The target is a bacterial cupin domain protein.

Target sequence: MPKAPAFVVAHLPDLPGTPCPCGTARRAFAEVESFPATVHLTEIAATAKVHYHKTLTETYVVQECDDDAFIELDGQAHPVRPGTAILISPGTRHRAVGKMKVIIFCTPKFDPNDEWFD

Starting binder sequence: MSKIDELVKGLNPAARDLALDFIRAFILHLKLKGPNISEAEIREDAEYGVDSFRHNVAYYIEQGKPGFDPNEPYEVDLELMVEIGRELKARQ

Structure prediction before any mutation:
Amino acid sequence: MPKAPAFVVAHLPDLPGTPCPCGTARRAFAEVESFPATVHLTEIAATAKVHYHKTLTETYVVQECDDDAFIELDGQAHPVRPGTAILISPGTRHRAVGKMKVIIFCTPKFDPNDEWFD
Amino acid sequence: MSKIDELVKGLNPAARDLALDFIRAFILHLKLKGPNISEAEIREDAEYGVDSFRHNVAYYIEQGKPGFDPNEPYEVDLELMVEIGRELKARQ
Repeated sequence: MPKAPAFVVAHLPDLPGTPCPCGTARRAFAEVESFPATVHLTEIAATAKVHYHKTLTETYVVQECDDDAFIELDGQAHPVRPGTAILISPGTRHRAVGKMKVIIFCTPKFDPNDEWFD
Repeated sequence: MSKIDELVKGLNPAARDLALDFIRAFILHLKLKGPNISEAEIREDAEYGVDSFRHNVAYYIEQGKPGFDPNEPYEVDLELMVEIGRELKARQ
């Protein structure tokens, strides 16, 4: 087993952005093999198609959002505000609607192939 | 033919599926705001929906997703989207 580093520090806004259907994701700690998760800052500027994960659990922590922004969860609109946290288990159909900046904890590590549609 | 059907009629099947999905988001957005939504808010949400569709099409073209060919038109009429919003408001 590779040894866990004592610590790793990242400033998420400074990380390179990766395009996604909803906007731009900046993902930390993917390269830290001993860490079973990834931590993202996602700037959401567009709605994406409703999707779900078969393996990933995502925890959203809303940092900024428009007043009318919401997370659609299994077809229901759940309004958000700065500080809202949402645990999204595998199988839950979800998407962000409206502009927001969200920290996402992804466990296990983010896998772009674990995105499924109805 | 409904306004929704008219909005998507020029799109190939994959793009039509995507547009219909985004129309559902637009409708849900308006319903969350309720019957007192302003004309300006309807237009803002319609613009957000159309821009979201445009962004996702560009993303899928870049990814090489089947059904998303850079040589095809992917137009969604903003004014028709606004009209759909107005009709939704009137029924509330």

All structures and binding outcomes here are computed predictions, with no experimental measurements behind them.

## Design 1: N56Y

With N56Y, predicted binding is much weaker than for the starting binder. N56, on binder helix 3, hydrogen-bonds to the backbone of target P21 and T47 and rests against P21. The variant has no reliable bound structure, so its contacts are unknown, but tyrosine is probably too long to serve where a short amide reaches both loops.

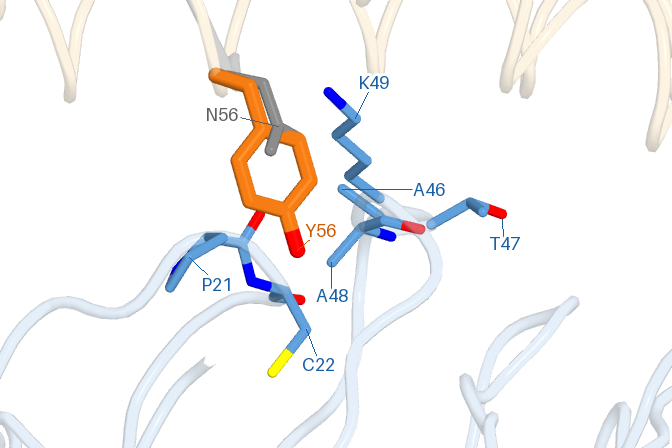
N56Y overlaid on the earlier pose near target P21 and T47, with the old side chain gray, the new one orange and target residues blue. Here and below, any dashes link polar atoms that lie close in one sampled model; the text counts only contacts that most of the models share.

## Design 2: S52K

The S52K variant is predicted to bind far more weakly. One helical turn from N56, the binder's S52 lies against target A46 and T47 and hydrogen-bonds to the T47 backbone. The lysine variant cannot be placed with confidence. Serine fits where a helix runs close to its partner, and a long, charged chain may have no room.

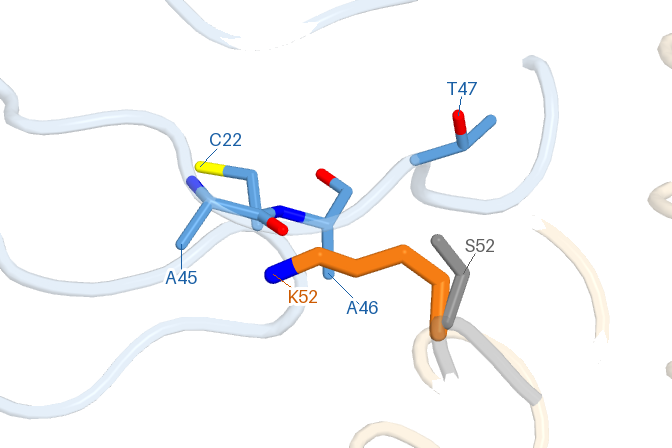
S52K superimposed on the earlier pose beside target A46 and T47.

## Design 3: Y59K

Y59K weakens predicted binding. Farther along helix 3, the binder's Y59 covers target P19, C20 and P21, whereas lysine reaches only P21. Elsewhere, binder D21 gains a hydrogen bond to the backbone of target V50, while binder L28 and L32 lose touch with target A77. Aromatic rings stack well against proline, which suggests why a flexible chain is a poorer cover for this loop.

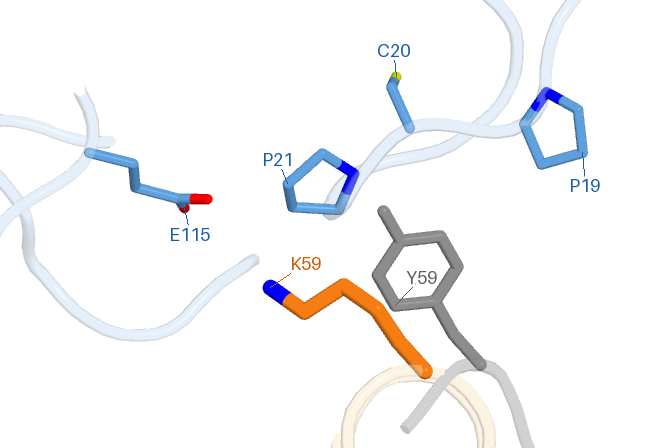
Y59K beside target P19, C20 and P21.

## Design 4: D21I

Predicted binding is much weaker with D21I. On binder helix 2, D21 lies against target K49 and forms a salt bridge with target R95, which also hydrogen-bonds with the D21 backbone. No dependable pose emerges for the variant. Isoleucine cannot pair with arginine's charge, a likely handicap on this basic patch.

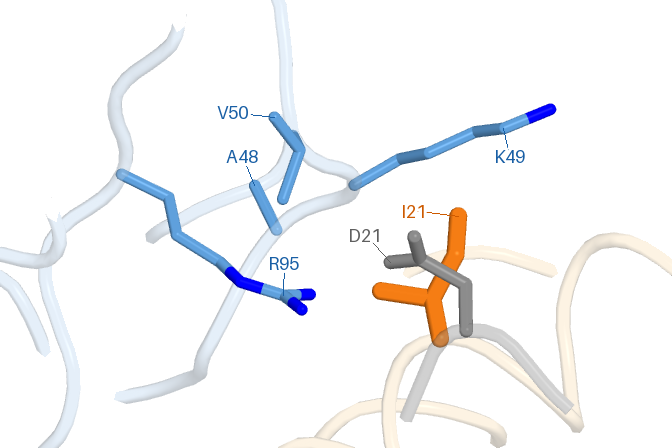
D21I overlaid on the earlier pose near target K49 and R95.

## Design 5: Y59R

Y59R gives much weaker predicted binding. The tyrosine's contacts with target P19, C20 and P21 are again at stake, and this time the binder's placement is uncertain. Although arginine ends in a flat group, that group is charged and strongly hydrated, so it probably substitutes poorly for a ring on this nonpolar surface.

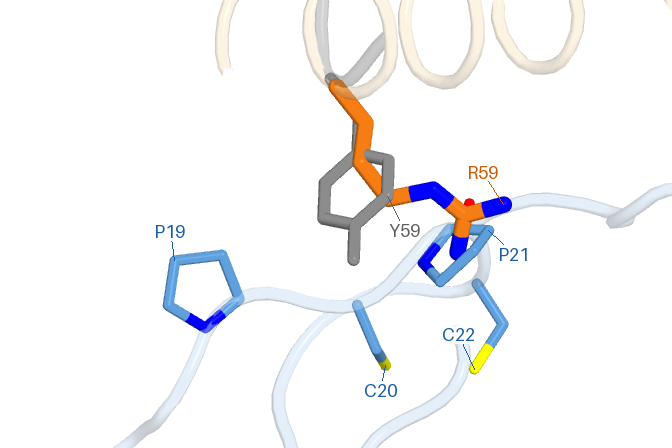
Y59R superimposed on the earlier pose beside target P19, C20 and P21.

## Design 6: K33F

K33F leaves predicted binding about the same. K33, on binder helix 2, forms a salt bridge with target D68; phenylalanine still touches D68 but has no charge. Binder H29 and L32 also lose contact with target V97 and A77, respectively, and binder Y48 loses its hydrogen bond to the T47 backbone. The salt bridge thus appears dispensable. The starting sequence remains the working design.

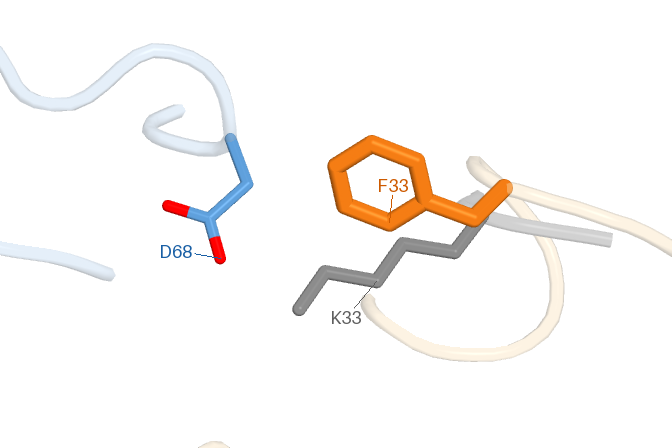
K33F next to target D68.

## Design 7: L28R

The binder is predicted to bind more weakly with L28R. In helix 2, L28 sits against target F70, E72 and A77. Arginine keeps F70 and E72, adds a salt bridge with E72 and hydrogen-bonds to the backbone of target G75. However, it gives up A77, binder L32 leaves target P79, and binder Y48 loses its bond to the T47 backbone. The new polar contacts apparently do not repay the lost packing and the cost of stripping water from a charge.

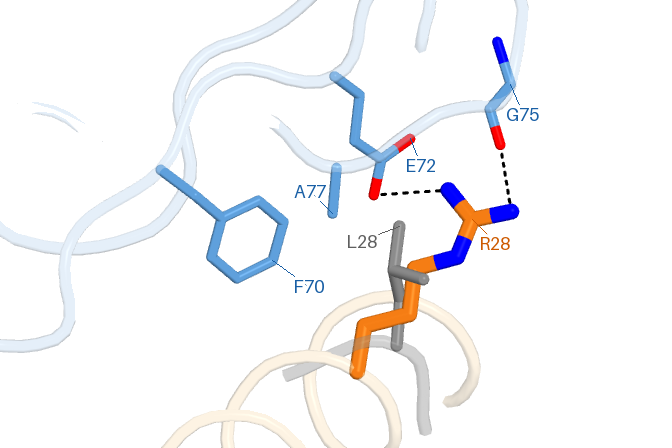
L28R among target F70, E72, G75 and A77.

## Design 8: D21V

D21V makes predicted binding much weaker. Like isoleucine, valine removes the binder carboxylate that pairs with target R95 beside K49, and no trustworthy complex results. The smaller side chain fares no better, which points to lost charge more than excess bulk, although both replacements are also β-branched and less comfortable in a helix.

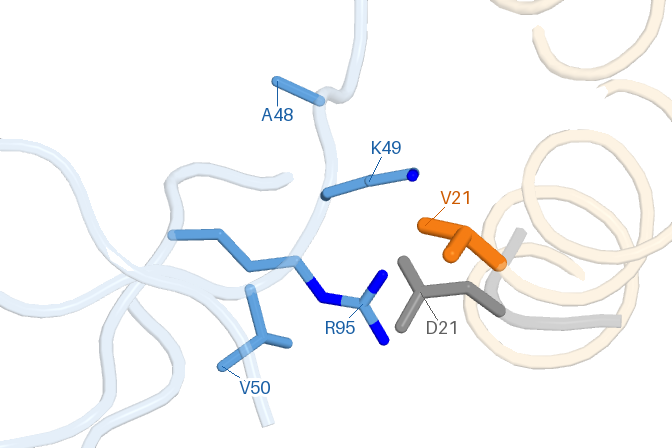
D21V near target K49, V50 and R95.

## Design 9: H55M

For H55M, predicted binding is far weaker. H55, on binder helix 3, hydrogen-bonds to the backbone of target C20 and P21 while nestling against P21 and A46. The variant's binding geometry is unresolved. Methionine could offer nonpolar contact, but its side chain cannot donate a hydrogen bond, which this loop probably needs.

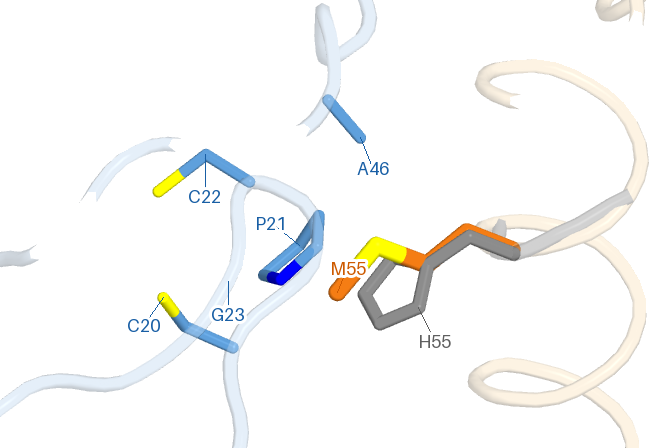
H55M overlaid on the earlier pose near target C20, P21 and A46.

## Design 10: H29Q

H29Q strengthens predicted binding. On binder helix 2, H29 touches target D68, F70 and V97 and hydrogen-bonds to both the side chain and backbone of D68. Glutamine retains only the packing against F70 and V97, and binder L28 and L32 lose contact with target A77. These losses do not explain the gain, but they suggest that the bonds to D68 are not essential. The H29Q variant becomes the working design.

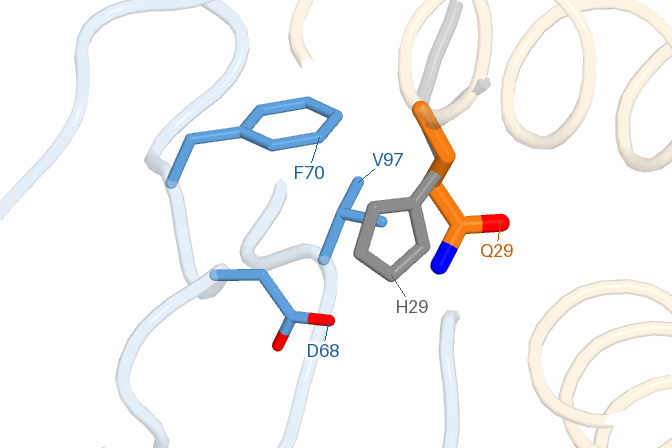
H29Q beside target D68, F70 and V97.

## Design 11: Y48M

Adding Y48M to the working design makes predicted binding weaker. Y48, on binder helix 3, spans target A45, A46, G98 and K99 and now hydrogen-bonds to the backbone of A46 and G98. Methionine touches only G98, and binder R24 moves close to the like-charged target R95. A slender side chain seems unable to bridge the two loops as a broad ring does.

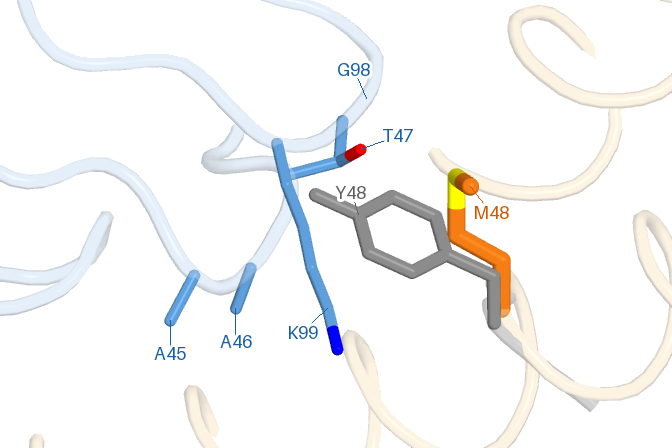
Y48M between target A45, A46, G98 and K99.

## Design 12: L18F/Y48W

With L18F/Y48W, predicted binding is essentially unchanged. Phenylalanine at position 18, on binder helix 2, rests against target K49 as leucine does. Tryptophan preserves tyrosine's packing against target A45, A46, G98 and K99, exchanging the backbone hydrogen bonds for one to T47. Binder F22 and Y60 gain contact with target K49 and P21, respectively, while binder R24 again nears target R95. The result is consistent with a need for a ring at position 48, though the two mutations could offset each other. Neither is kept.

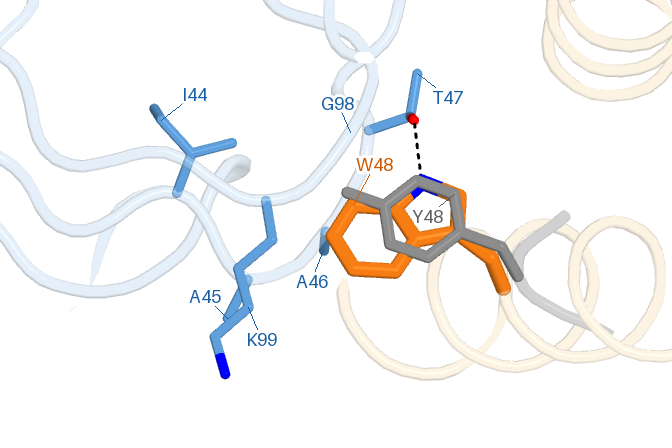
Y48W among target A45, A46, T47, G98 and K99.

## Design 13: F22W/H55V

The F22W/H55V variant is predicted to bind much more weakly. In the working design, F22 on helix 2 lies against target T47 and A48, and H55 hydrogen-bonds to the backbone of target C20 and P21. The variant lacks a credible pose. Valine, like methionine, cannot make the histidine's bonds, and tryptophan may crowd its site, but their effects cannot be separated.

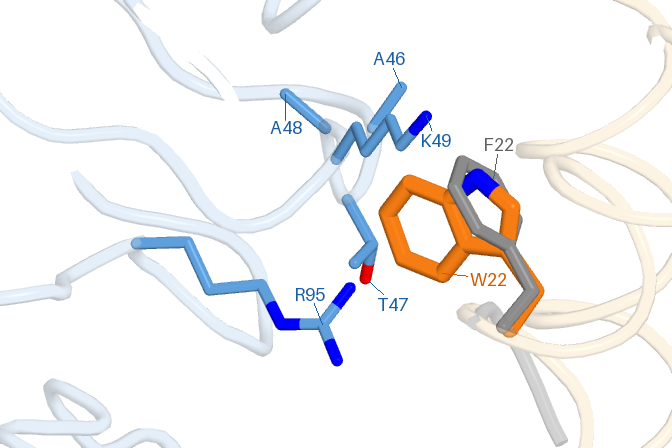
F22W superimposed on the earlier pose near target T47, A48 and K49.

## Design 14: Y59R

Y59R, now combined with H29Q, gives far weaker predicted binding than the working design. Where tyrosine covers target P19, C20 and P21, arginine only grazes the last two. Binder N56 loses its bond to the P21 backbone, and binder D21 and L28 lose their packing against target K49 and E72, respectively. Losing the ring appears to loosen even distant parts of the interface.

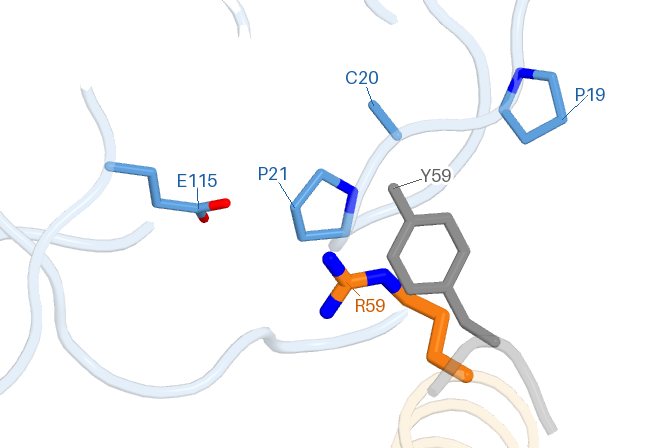
Y59R beside target P19, C20 and P21.

## Design 15: Y48D

Predicted binding falls sharply with Y48D. The mutation removes the binder ring that spans target A45, A46, G98 and K99, and the complex cannot be modelled with confidence. Aspartate might seem a partner for K99, but it is short and costly to bury, and probably covers even less of these loops than methionine.

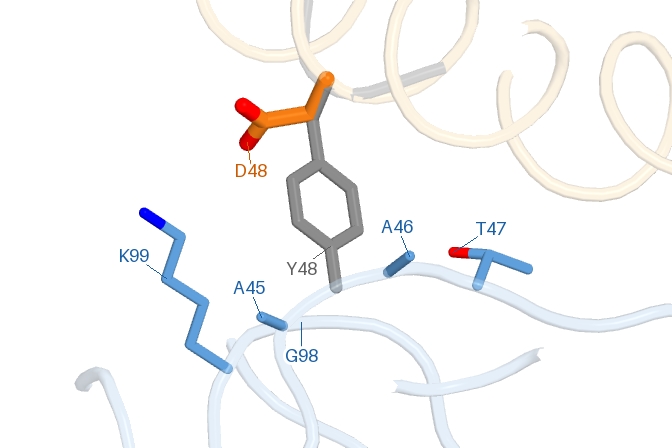
Y48D overlaid on the earlier pose near target A45, A46, G98 and K99.

## Design 16: F22L

The F22L variant is predicted to bind more tightly. Leucine touches target T47 and A48, just as phenylalanine does. Nearby, binder D17 gains a salt bridge with target K49 and binder A25 meets target V97, although binder R24 approaches target R95 and binder N56 loses its bond to the P21 backbone. The smaller side chain may let helix 2 settle more comfortably. F22L joins H29Q in the working design.

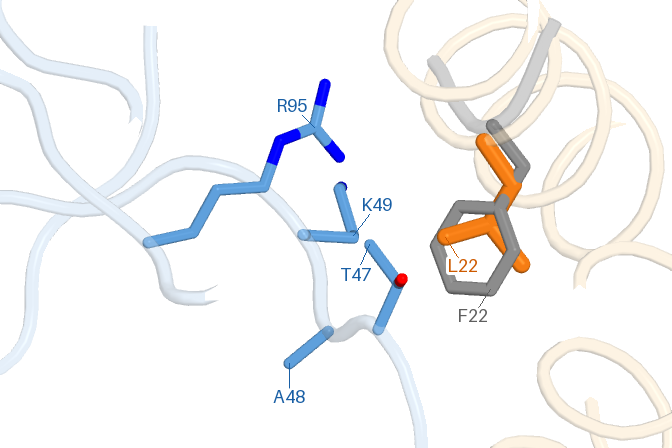
F22L next to target T47, A48 and K49.

## Design 17: A25M

With A25M, predicted binding is much weaker. A25, on binder helix 2, touches only target V97, whereas methionine reaches T47, F70 and R95 as well. Binder Y48 gains a hydrogen bond to target T47, but binder D21 loses its bond to the target V50 backbone and binder L22 leaves target A48. The added contacts may reflect crowding, with methionine wedged into a space better suited to alanine.

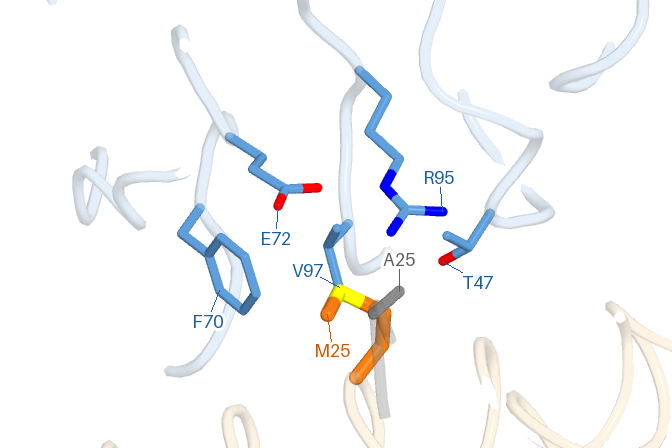
A25M among target T47, F70, R95 and V97.

## Design 18: G49E/R91Q

G49E/R91Q makes predicted binding stronger. G49, on binder helix 3, has no stable contact with the target, whereas glutamate lies against target T47 and hydrogen-bonds to it. Binder L22 loses contact with target A48. Position 91, on helix 4, makes no lasting target contact as either arginine or glutamine. The new bond and the removal of a flexible glycine from a helix are plausible benefits, but neither mutation is tested alone. Both enter the working design.

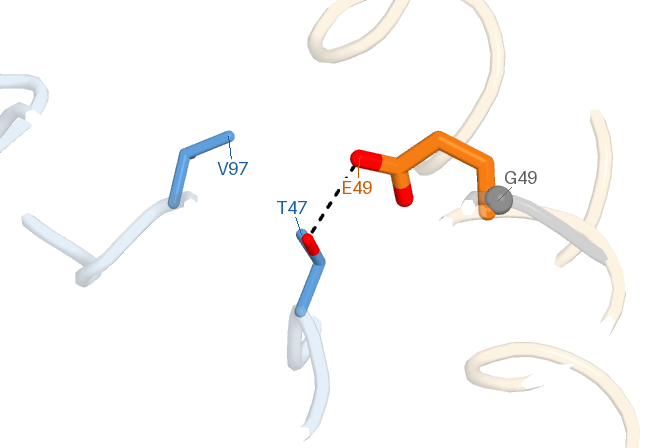
G49E beside target T47 and V97.

## The final design

The best design overall is F22L/H29Q/G49E/R91Q. It is predicted to bind much more tightly than the starting binder, with a confidently modelled interface.

Final binder sequence: MSKIDELVKGLNPAARDLALDLIRAFILQLKLKGPNISEAEIREDAEYEVDSFRHNVAYYIEQGKPGFDPNEPYEVDLELMVEIGRELKAQQ

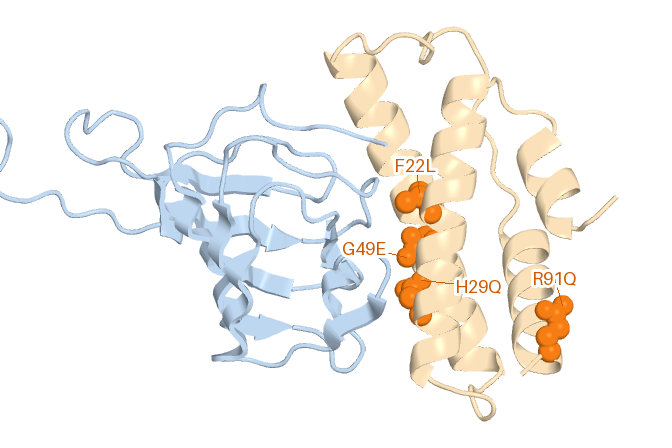
The final complex, with the target pale blue, the binder pale orange and side chains that differ from the start as orange spheres.

## What the target favors

On binder helix 3, the predictions favor aromatic rings at position 48, bridging the target's A45–A46 and G98–K99 loops, and at position 59, covering target P19–P21. Between them, S52, H55 and N56 supply compact polar side chains that hydrogen-bond to the target backbone. Glutamate at binder position 49 adds a bond to target T47, though its evidence is shared with R91Q.

On helix 2, they favor aspartate at position 21, facing target K49 and R95, leucine at 22 and a small residue at 25. Leucine at 28 and glutamine at 29 suit the surface around target F70, while bonds to target D68 seem optional.

The changes to avoid are long or bulky residues at binder positions 25, 52 and 56, nonpolar replacements at 21 and 55, a charge at 28, and loss of the rings at 48 and 59. On this target, additional contacts improve predicted binding only when they seem to leave the surrounding fit largely intact.